# Sequence Changes in a Minibinder Against a Chromobacterium Phage Tail Protein

The target is a phage tail protein from Chromobacterium, possibly one domain of it, and the binder is a 94-residue helical minibinder. Structures and binding effects alike are computed predictions here; none come from measurements.

Target sequence: MKFSKKTGCFYPDDIFYSNMPGDLIEVSTEEFNAALARKAGATLDVQNGKLLIGEAPSLSDGQLLDHAKQNKTASIVTAISQLESEQHRATREVLAAILAGRAVADILHDEAGARLLRVESDISQWRAKLSDVSKAQTMAELAAIAA

Starting design: GREKPEVVPFSESDFGKSAFELFIDDDEDWLELLAELGDFMSPEEAERFFELIKDVVEEAKEAGKDPEKVKEAVKEFLRIMLKLWASRDEEEED

Predicted complex (target, then binder):
């Protein structure tokens, strides 16, 4: 097995190529298999006639934080969306009772009002978590926000 | 560029469109309610909240309910929700 840094390709010994690179090196089966098993984004280099497998690029600390914030934001938005159908029903029931002439104070003391207040409290708590996620400046601060 | 979820930015047109589809006959009274609601919810939450109110209002209109009573019921409901949210925020700050 041969490798060219110029082309980044491996060249089997038993195959003829019409345009062979001039910088070919010998690569053992073990080196070839290690190159195939490398982490995504790991570079292949040649030094002193030997194949070198570089480290894969890592995300910066800022990129990791942004990615984690996006993921936690998505989870919180999903939790709020799952409450929306209950919010819709509770709001519809309360508004329908107001339109039927019931006093709002009586409605809010009933089962429908209690459900509305509970749903609104839950959504409000999730909304406060979105604000906390937006303000987080470290992975530790972000991890402390239960979502 | 932003990854989804589908977070729709609160634009003045989105909030205004949802609000103007309700039977609001007093711009100053309505504008006061809108300004206070903005203190308690994100643009995305406000949009969803007003879509829900719009659905109930449309059902009432289809049932032949008096538009003036529907409008006053919506305003009364919003005022009570604002009081409940304001009370809860004060407790959380303490």
């Amino acid at each position: 097995m041969k490798f060219s840094k110029k082309t980044g390709c491996f060249y089997p010994d038993d195959i003829f190529y019409s345009n062979m690179p001039g910088d070919l090196i010998e690569v053992s089966t073990e080196e070839f298999n290690a190159a195939l098993a490398r982490k995504a984004g790991a570079t292949l280099d040649v030094q002193n006639g030997k194949l070198l497998i570089g480290e894969a690029p890592s995300l910066s600390d800022g990129q990791l934080l942004d990615h984690a914030k996006q993921n936690k934001t998505a989870s919180i938005v999903t939790a709020i969306s799952q409450l929306e159908s209950e919010q819709h029903r509770a709001t519809r029931e309360v508004l329908a009772a107001i339109l039927a002439g019931r006093a709002v104070a009586d409605i809010l003391h009933d089962e429908a009002g209690a459900r509305l207040l509970r749903v609104e409290s839950d959504i409000s708590q999730w909304r406060a978590k979105l604000s906390d996620v937006s303000k987080a400046q470290t992975m530790a601060e972000l991890a402390a926000i239960a979502a | 560029g932003r990854e989804k979820p589908e977070v729709v930015p609160f634009s003045e047109s989105d909030f205004g469109k949802s609000a103007f589809e309700l039977f609001i006959d007093d711009d100053e009274d309505w504008l006061e309610l809108l300004a206070e609601l903005g203190d308690f919810m994100s643009p995305e939450e406000a949009e969803r909240f007003f879509e829900l109110i719009k659905d109930v209002v449309e059902e009432a209109k289809e049932a032949g309910k008096d538009p003036e009573k529907v409008k006053e019921a919506v305003k009364e409901f919003l005022r009570i929700m604002l009081k409940l949210w304001a009370s809860r925020d004060e407790e959380e700050e303490d």

The starting design lays its third and fourth helices against helices of the target. On helix 3, the binder's Glu45 and Arg48 form salt bridges with the target's Arg127 and Glu84, Leu52 lies on His88 and Thr91, Val56 covers Arg92 and Leu95, and Glu59 pairs with Arg92. On helix 4, Phe77 is the centrepiece, touching Thr91, Val94, Leu95, Ile98 and Leu116. Around it, Val70 and Ala73 meet Leu99, Ala73 also meets Ile98, and Glu76 and Ile80 reach Val104. Further along, Met81 and Leu84 cover Leu116, Leu117 and Glu120, and the side chain of Arg88 hydrogen-bonds to the backbone of Glu120. This design is the first incumbent, against which variants are compared.

## 1. Arg48→Leu and Phe77→Trp

Computed against the incumbent, the variant with Arg48→Leu and Phe77→Trp is negative for binding, and the incumbent stays. In the incumbent, Arg48 on helix 3 pairs with the target's Glu84, while Phe77 on helix 4 sits among five target residues. The variant yields no reliable pose, so its new contacts are unknown. Leucine cannot form the salt bridge, but the bulkier tryptophan in an already crowded place may matter as much; the two effects are not separated.

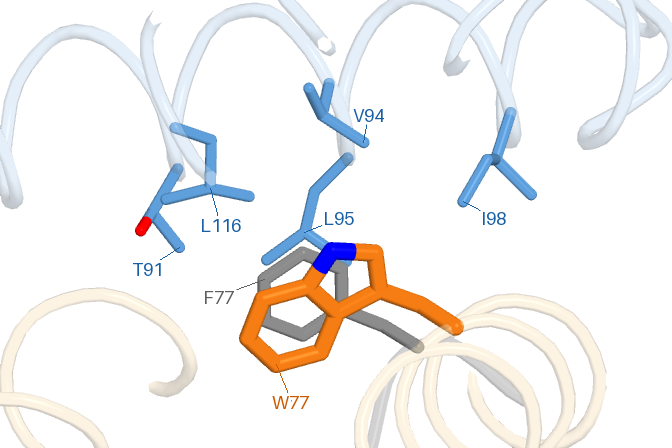
Close-up of Phe77→Trp, with the old side chain in gray, the new one in orange and the target's Thr91, Val94, Leu95, Ile98 and Leu116 in blue. Only one of the repeated predictions is pictured each time, with dashes for its possible hydrogen bonds; the text follows the consensus of the predictions, so the two can differ.

## 2. Val56→Gln and Arg88→Thr

Against the target, the variant with Val56→Gln and Arg88→Thr is predicted to perform worse than the incumbent, which is retained. Val56, on helix 3, covers the target's Arg92 and Leu95; Arg88, near the end of helix 4, bonds through its side chain to the backbone of Glu120. The model does not place either replacement with confidence. Polar glutamine is probably a poorer partner for Leu95 than valine, though the change at position 88 may contribute too.

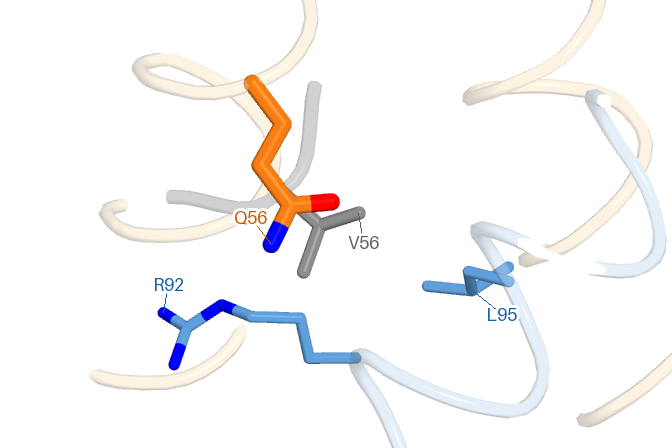
Close-up of Val56→Gln, the variant laid onto the earlier design's pose, with the target's Arg92 and Leu95.

## 3. Pro5→Glu and Phe40→Ala

The predicted binding outcome for Pro5→Glu with Phe40→Ala, taking the incumbent as the point of comparison, is a loss, and neither substitution is kept. Pro5 lies in a loop and Phe40 on helix 2, and neither holds a steady contact with the target. Interface contacts therefore do not explain the result, and the variant's own pose is uncertain. One possibility is that Phe40, a large nonpolar residue, supports the binder's own fold and alanine is too small to replace it.

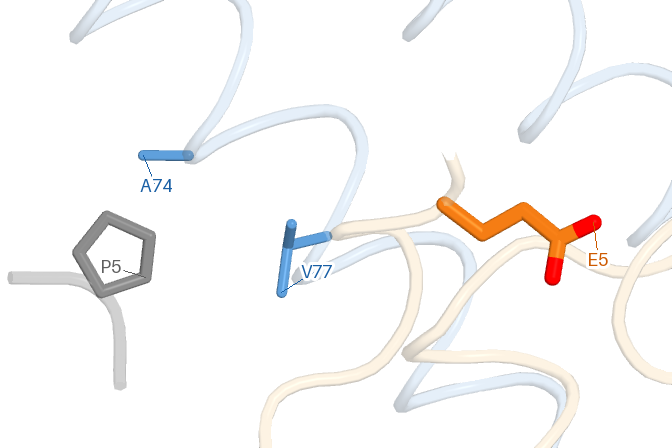
Close-up of Pro5→Glu, the variant laid onto the earlier design's pose, with the target's Ala74 and Val77.

## 4. Glu45→Asn and Arg48→Val

Computed against the incumbent, the variant with Glu45→Asn and Arg48→Val is positive for binding, and it becomes the new incumbent. Both residues sit on helix 3, and both give up a salt bridge: Glu45 with the target's Arg127, Arg48 with Glu84. In return, Asn45 rests on Glu84 and hydrogen-bonds to Gln87 and His88, while Val48 covers His88.

The whole pose shifts as well. The binder's Phe49 now meets Thr91, Glu59 meets Leu99, and the Lys65 side chain bonds to the backbone of Leu99; Val56 leaves Arg92, Val70 leaves Leu99 and Ala73 leaves Ile98. A likely reason for the gain is that uncharged, polar asparagine suits the polar pair Gln87 and His88, but the two substitutions are not tested apart.

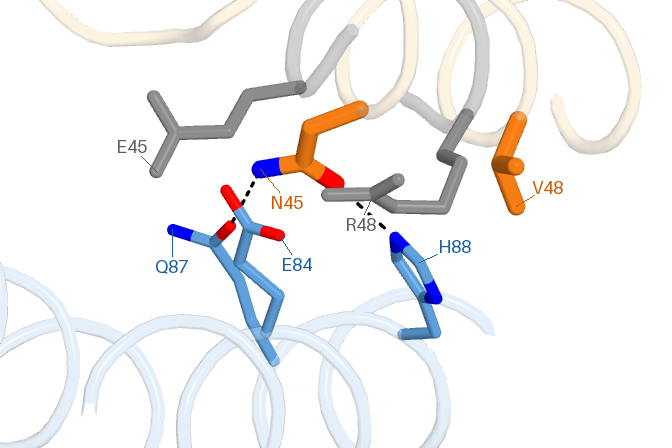
Close-up of Glu45→Asn and Arg48→Val, the old binder laid onto the new pose, with the target's Glu84, Gln87 and His88.

## 5. Val74→Ile and Glu92→Leu

Against the target, the variant with Val74→Ile and Glu92→Leu is predicted to perform about on a par with the incumbent, so the incumbent is unchanged. Val74, on helix 4, lies on the target's Leu95 and Ile98, and isoleucine covers the same two residues. Glu92, in the loop after the helix, only grazes Ser121 and Gln125; Leu92 does likewise, with a light touch on Ser124. The near-identical contacts fit the flat result: isoleucine is only slightly larger than valine and equally nonpolar.

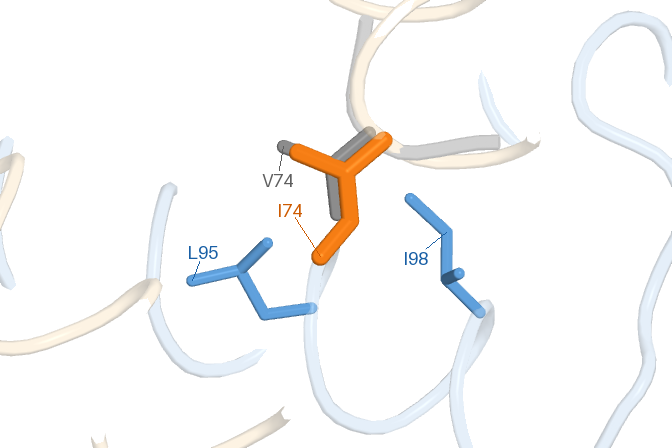
Close-up of Val74→Ile, with the target's Leu95 and Ile98.

## 6. Ile53→Val and Val70→Ile

The predicted binding outcome for Ile53→Val with Val70→Ile, measured from the incumbent, is a large loss, and the incumbent stays. Ile53, on helix 3, covers the target's Leu95, and Val70, early in helix 4, lightly touches Ile98. No trustworthy pose emerges for the variant. Both substitutions keep a nonpolar side chain and change its size only a little, so the known contacts do not account for so large a drop.

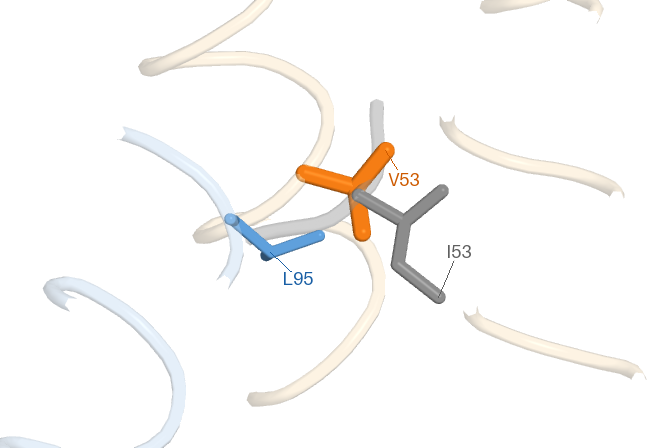
Close-up of Ile53→Val, with the target's Leu95.

## 7. Val74→Phe, Ile80→Glu and Arg88→Trp

Computed against the incumbent, the variant with Val74→Phe, Ile80→Glu and Arg88→Trp is strongly negative for binding, and none of the three is carried forward. All lie on helix 4. In the incumbent, Val74 covers the target's Leu95 and Ile98, Ile80 covers Leu108, and Arg88 forms a salt bridge with Glu120 and touches Ser121. The variant's placement is too uncertain to read. Putting negatively charged glutamate against nonpolar Leu108 is a plausible cause, but the other two changes cannot be excluded.

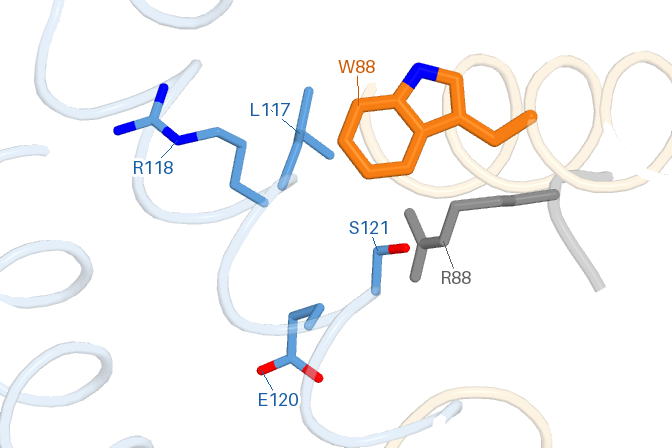
Close-up of Arg88→Trp, with the target's Leu117, Arg118, Glu120 and Ser121.

## 8. Met41→Trp, Ser42→Asn and Glu59→Pro

Against the target, the variant with Met41→Trp, Ser42→Asn and Glu59→Pro is predicted to perform far worse than the incumbent, which remains in place. Met41 and Ser42 belong to the loop before helix 3 and make only light contacts, Met41 with the target's Gln87 and Arg127, Ser42 with Glu84 and Arg127. Glu59, within helix 3, lies on Leu99. The prediction gives no dependable new contacts. Proline tends to disrupt helices, which may explain much of the loss, although the loop changes arrive with it.

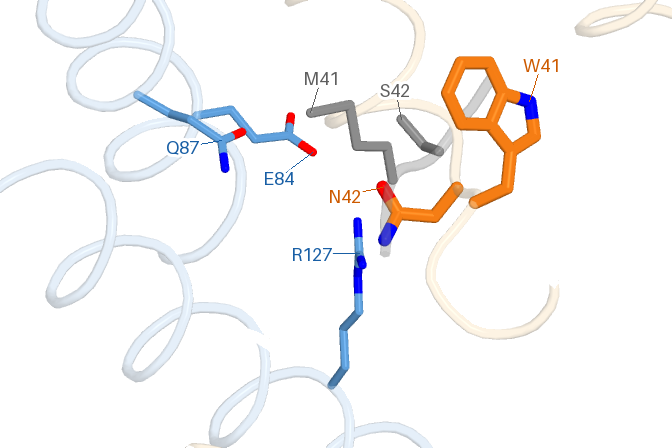
Close-up of Met41→Trp and Ser42→Asn, the variant laid onto the earlier design's pose, with the target's Glu84, Gln87 and Arg127.

## 9. Val56→Met, Lys65→Glu and Glu92→Ala

The predicted binding outcome for Val56→Met, Lys65→Glu and Glu92→Ala, set beside the incumbent, is a large loss, and the incumbent holds. Val56 covers the target's Leu95 and Leu99 from helix 3. Lys65, in the loop between helices 3 and 4, bonds through its side chain to the backbone of Leu99, while Glu92 merely grazes Ser121 and Gln125. The variant's pose is unresolved. Reversing the charge at position 65 may forfeit that hydrogen bond, but the blame cannot be assigned to one substitution.

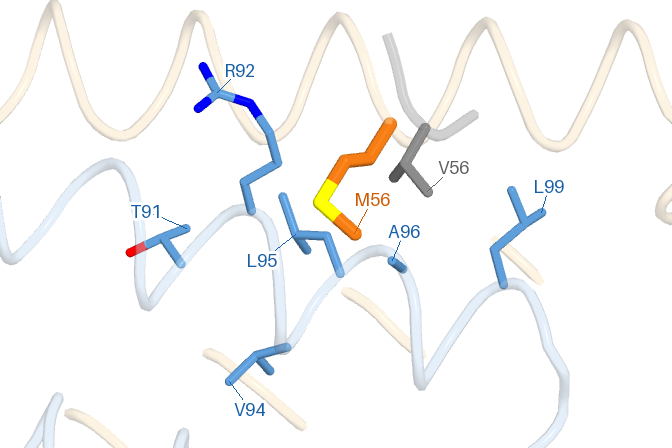
Close-up of Val56→Met, the variant laid onto the earlier design's pose, with the target's Thr91, Arg92, Val94, Leu95, Ala96 and Leu99.

## 10. Ser42→Thr and Val56→Ala

Computed against the incumbent, the variant with Ser42→Thr and Val56→Ala is strongly negative for binding, and the incumbent keeps Ser42 and Val56. Ser42, in the loop before helix 3, lightly touches the target's Glu84 and Arg127; Val56 covers Leu95 and Leu99. Where the new side chains settle is unclear. Alanine offers less nonpolar surface than valine, but neither this nor the modest change at Ser42 clearly explains a loss of this size.

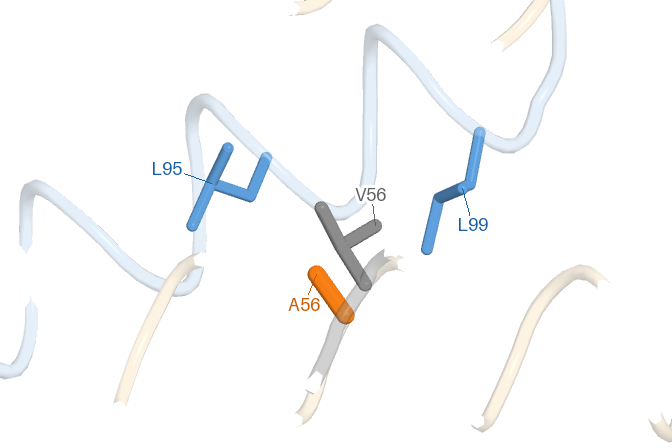
Close-up of Val56→Ala in the variant that also carries Ser42→Thr, with the target's Leu95 and Leu99.

## 11. Asp39→Gly, Phe77→Ile and Arg88→Gln

Against the target, the variant with Asp39→Gly, Phe77→Ile and Arg88→Gln is predicted to perform far worse than the incumbent, so all three are dropped. Asp39, on helix 2, has no steady target contact. On helix 4, Phe77 touches the target's Val94, Ile98, Val104, Leu108 and Leu116, and Arg88 holds its salt bridge with Glu120 and touches Ser121. The replacements have no well-defined positions. Isoleucine is smaller than phenylalanine and probably cannot cover so broad a nonpolar patch, though uncharged Gln88 also gives up the salt bridge.

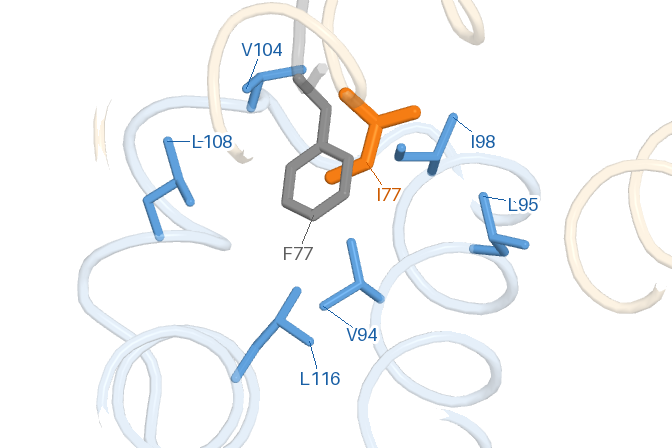
Close-up of Phe77→Ile, the variant laid onto the earlier design's pose, with the target's Val94, Leu95, Ile98, Val104, Leu108 and Leu116.

## 12. Phe40→Tyr and Trp85→Phe

The predicted binding outcome for Phe40→Tyr with Trp85→Phe, relative to the incumbent, is a loss, and the incumbent stands. On helix 2, the backbone of Phe40 hydrogen-bonds to the target's Arg127; Tyr40 has no steady contact. On helix 4, residue 85 lies on Glu120 both before and after.

Elsewhere, Asn45 gains a hydrogen bond to Glu84, Lys65 a contact with Leu99 and Phe77 one with Thr91. Val74 loses Ile98, Phe77 loses Val104 and Met81 loses Leu108. The reduced nonpolar contact on helix 4 may outweigh the gains, but the cause remains uncertain.

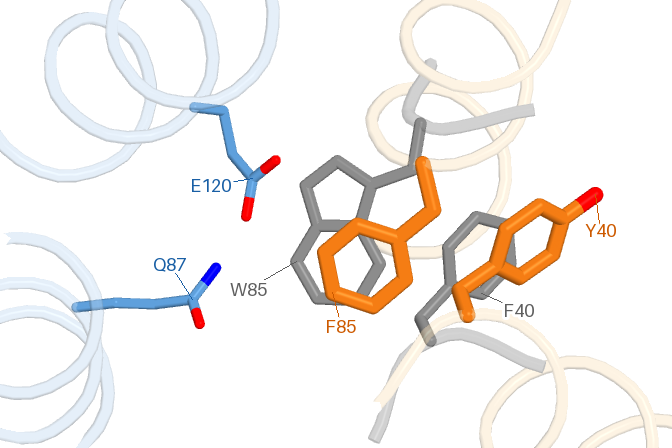
Close-up of Phe40→Tyr and Trp85→Phe, the old binder laid onto the new pose, with the target's Gln87 and Glu120.

## 13. Val56→Ala and Pro67→Leu

Computed against the incumbent, the variant with Val56→Ala and Pro67→Leu is positive for binding, and it takes over as the incumbent. Ala56 keeps the target's Leu95 but lets go of Leu99. Position 67, at the start of helix 4, has no steady target contact with either residue.

Around them, Asn45 gains a hydrogen bond to Glu84, Val70 covers Leu99 and Trp85 hydrogen-bonds to Glu120, while Ile53 loses Leu95, Phe77 loses Ile98 and Met81 loses Leu108. The smaller alanine may leave room for Val70 to approach Leu99. Yet the same alanine accompanies a large predicted loss when paired with Thr42, so it is not favorable in every setting.

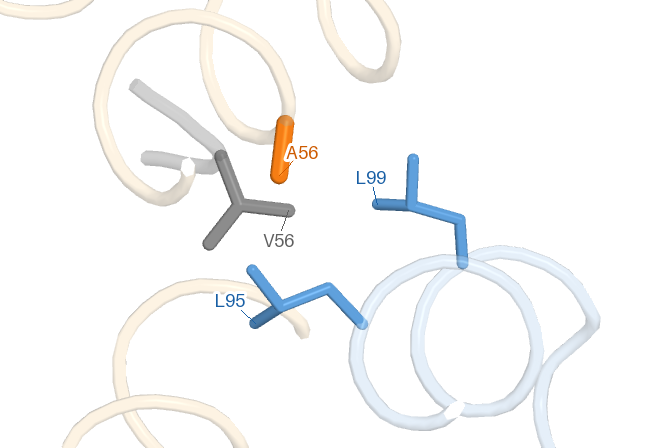
Close-up of Val56→Ala in the variant that also carries Pro67→Leu, with the target's Leu95 and Leu99.

## 14. Phe49→Trp, Ile80→Phe and Arg88→Met

Against the target, the variant with Phe49→Trp, Ile80→Phe and Arg88→Met is predicted to perform better than the incumbent, and all three substitutions are carried forward. On helix 3, Phe49 covers the target's Thr91; Trp49 keeps that contact and adds both packing and a hydrogen bond with Gln87. On helix 4, Ile80 covers Leu108, and Phe80 extends to Leu117. Arg88 lies on Ser124 with the like charge of Arg127 nearby, whereas uncharged Met88 rests on Glu120.

Ala73 also gains Ile98, while Phe77 loses Val104. The larger aromatic side chains at 49 and 80 probably help by covering more of the target, but the three contributions are not separated.

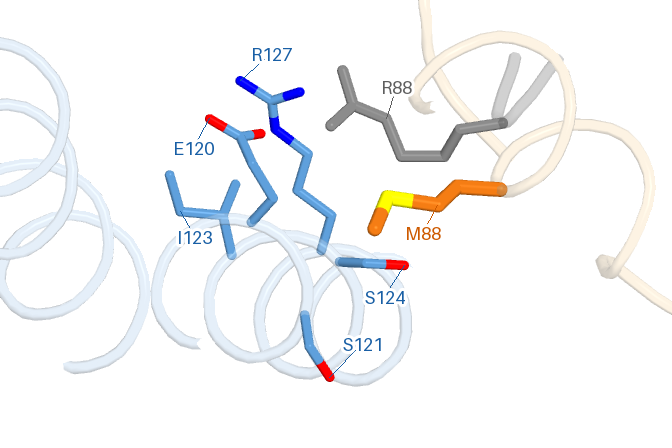
Close-up of Arg88→Met, with the target's Glu120, Ser121, Ile123, Ser124 and Arg127.

## 15. Val74→Ile and Leu84→Lys

The predicted binding outcome for Val74→Ile with Leu84→Lys, judged against the incumbent, is roughly a wash, and the incumbent is unchanged. Ile74 covers the target's Leu95 and Ile98 just as Val74 does. Further along helix 4, Leu84 lies on Leu117 and Glu120, while Lys84 only brushes Leu117. Isoleucine's similar size and polarity fit the flat result at position 74; the contacts do not show why the weaker packing at 84 costs so little.

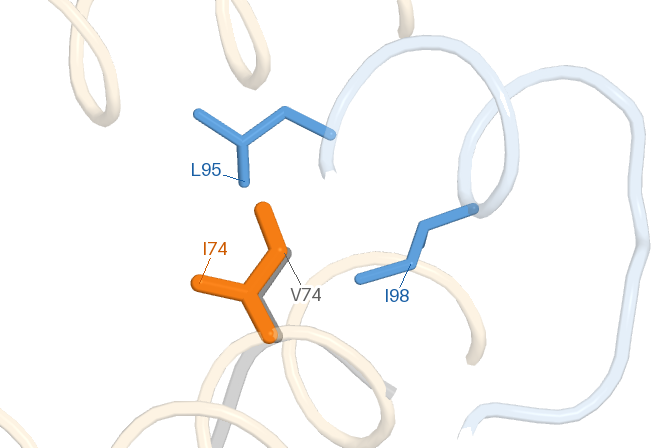
Close-up of Val74→Ile in the variant that also carries Leu84→Lys, with the target's Leu95 and Ile98.

## 16. Trp49→Phe and Ala73→Lys

Computed against the incumbent, the variant with Trp49→Phe and Ala73→Lys is strongly negative for binding, and Trp49 and Ala73 remain. Phe49 retains the target's Thr91 but loses both the packing and the hydrogen bond with Gln87. Lys73, on helix 4, touches Ile98 as alanine does and adds Leu99.

Phe77 gains Leu95 and Ile98, and Phe80 gains Val104, but Glu59 leaves Leu99 and Val74 leaves both Leu95 and Ile98. Phenylalanine's side chain cannot hydrogen-bond as tryptophan's can, which may account for part of the loss; the charged lysine may account for the rest.

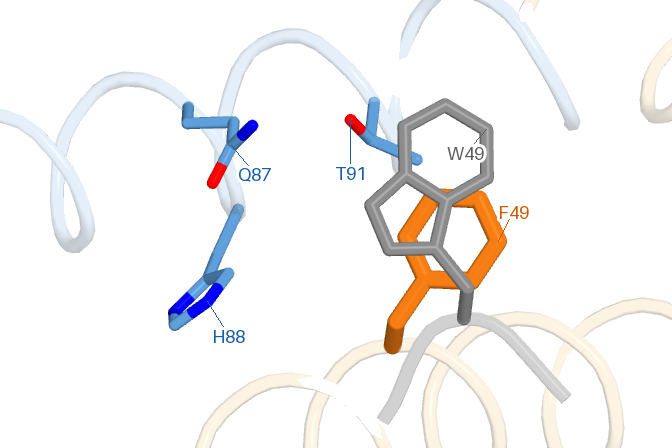
Close-up of Trp49→Phe, with the target's Gln87, His88 and Thr91.

## 17. Glu76→Arg, Met88→Ile and Glu92→Ala

Against the target, the variant with Glu76→Arg, Met88→Ile and Glu92→Ala is predicted to perform far worse than the incumbent, and none of the three is adopted. On helix 4, Glu76 touches the target's Val104, and Arg76 has no steady contact. Ile88 lies on Glu120 as Met88 does, and residue 92 is free of steady contact in both forms. The charge reversal at 76 is thus the likeliest contributor, though one lost contact hardly explains so large a drop.

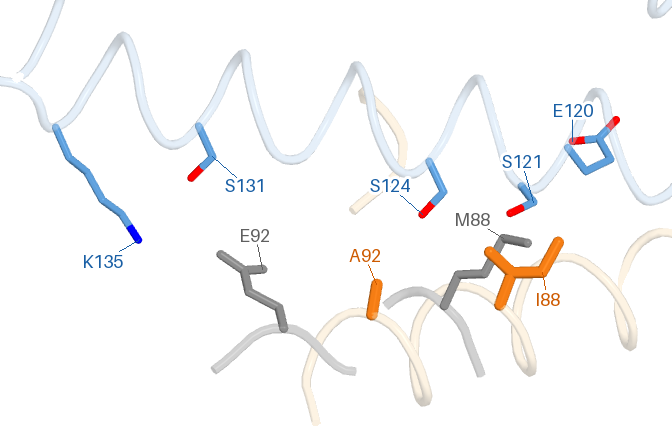
Close-up of Met88→Ile and Glu92→Ala, with the target's Glu120, Ser121, Ser124, Ser131 and Lys135.

## The resulting design

The best design is the incumbent carrying Asn45, Val48, Trp49, Ala56, Leu67, Phe80 and Met88. It is predicted to bind far better than the starting design, with a confidently modelled interface.

Final design: GREKPEVVPFSESDFGKSAFELFIDDDEDWLELLAELGDFMSPENAEVWFELIKDAVEEAKEAGKDLEKVKEAVKEFLRFMLKLWASMDEEEED

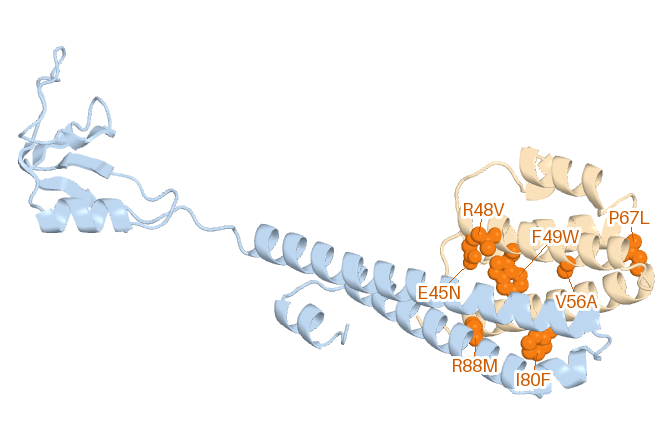
The whole final complex, with the target in pale blue, the binder in pale orange and the side chains that differ from the start as orange spheres.

## What this target wants from a binder

The predictions favor two binder helices that match a polar edge and a nonpolar groove. At the polar edge, formed by the target's Glu84, Gln87, His88 and Thr91, they favor Asn45, Val48 and Trp49. Asparagine and tryptophan supply hydrogen bonds and valine covers His88, although Asn45 and Val48 are only tested together. Trading Trp49 for phenylalanine accompanies a large predicted loss, but Lys73 is present too.

Along the groove, lined by Leu95, Ile98, Leu99, Leu108, Leu116 and Leu117, nonpolar side chains of the right size are favored. Phe77 is the central one, and both tryptophan and isoleucine there appear only in losing variants. Position 74 accepts valine or isoleucine equally. Position 80 appears to suit phenylalanine, while glutamate there accompanies a large loss. Position 56 depends on its setting: alanine appears in both a gain and a large loss, and glutamine and methionine only in losses.

Near Glu120, Trp85 and Met88 are the favored pair. Other residues at 88 fare worse, always alongside further changes, and position 84 seems tolerant, since lysine costs little there.

The predictions advise caution with proline at 59, charge reversals at 65 and 76, and acidic residues facing the groove. They also advise caution with changes away from the interface, as at Phe40, where both substitutions tried accompany losses. Most of these warnings come from combined substitutions, so they mark risks, not settled rules.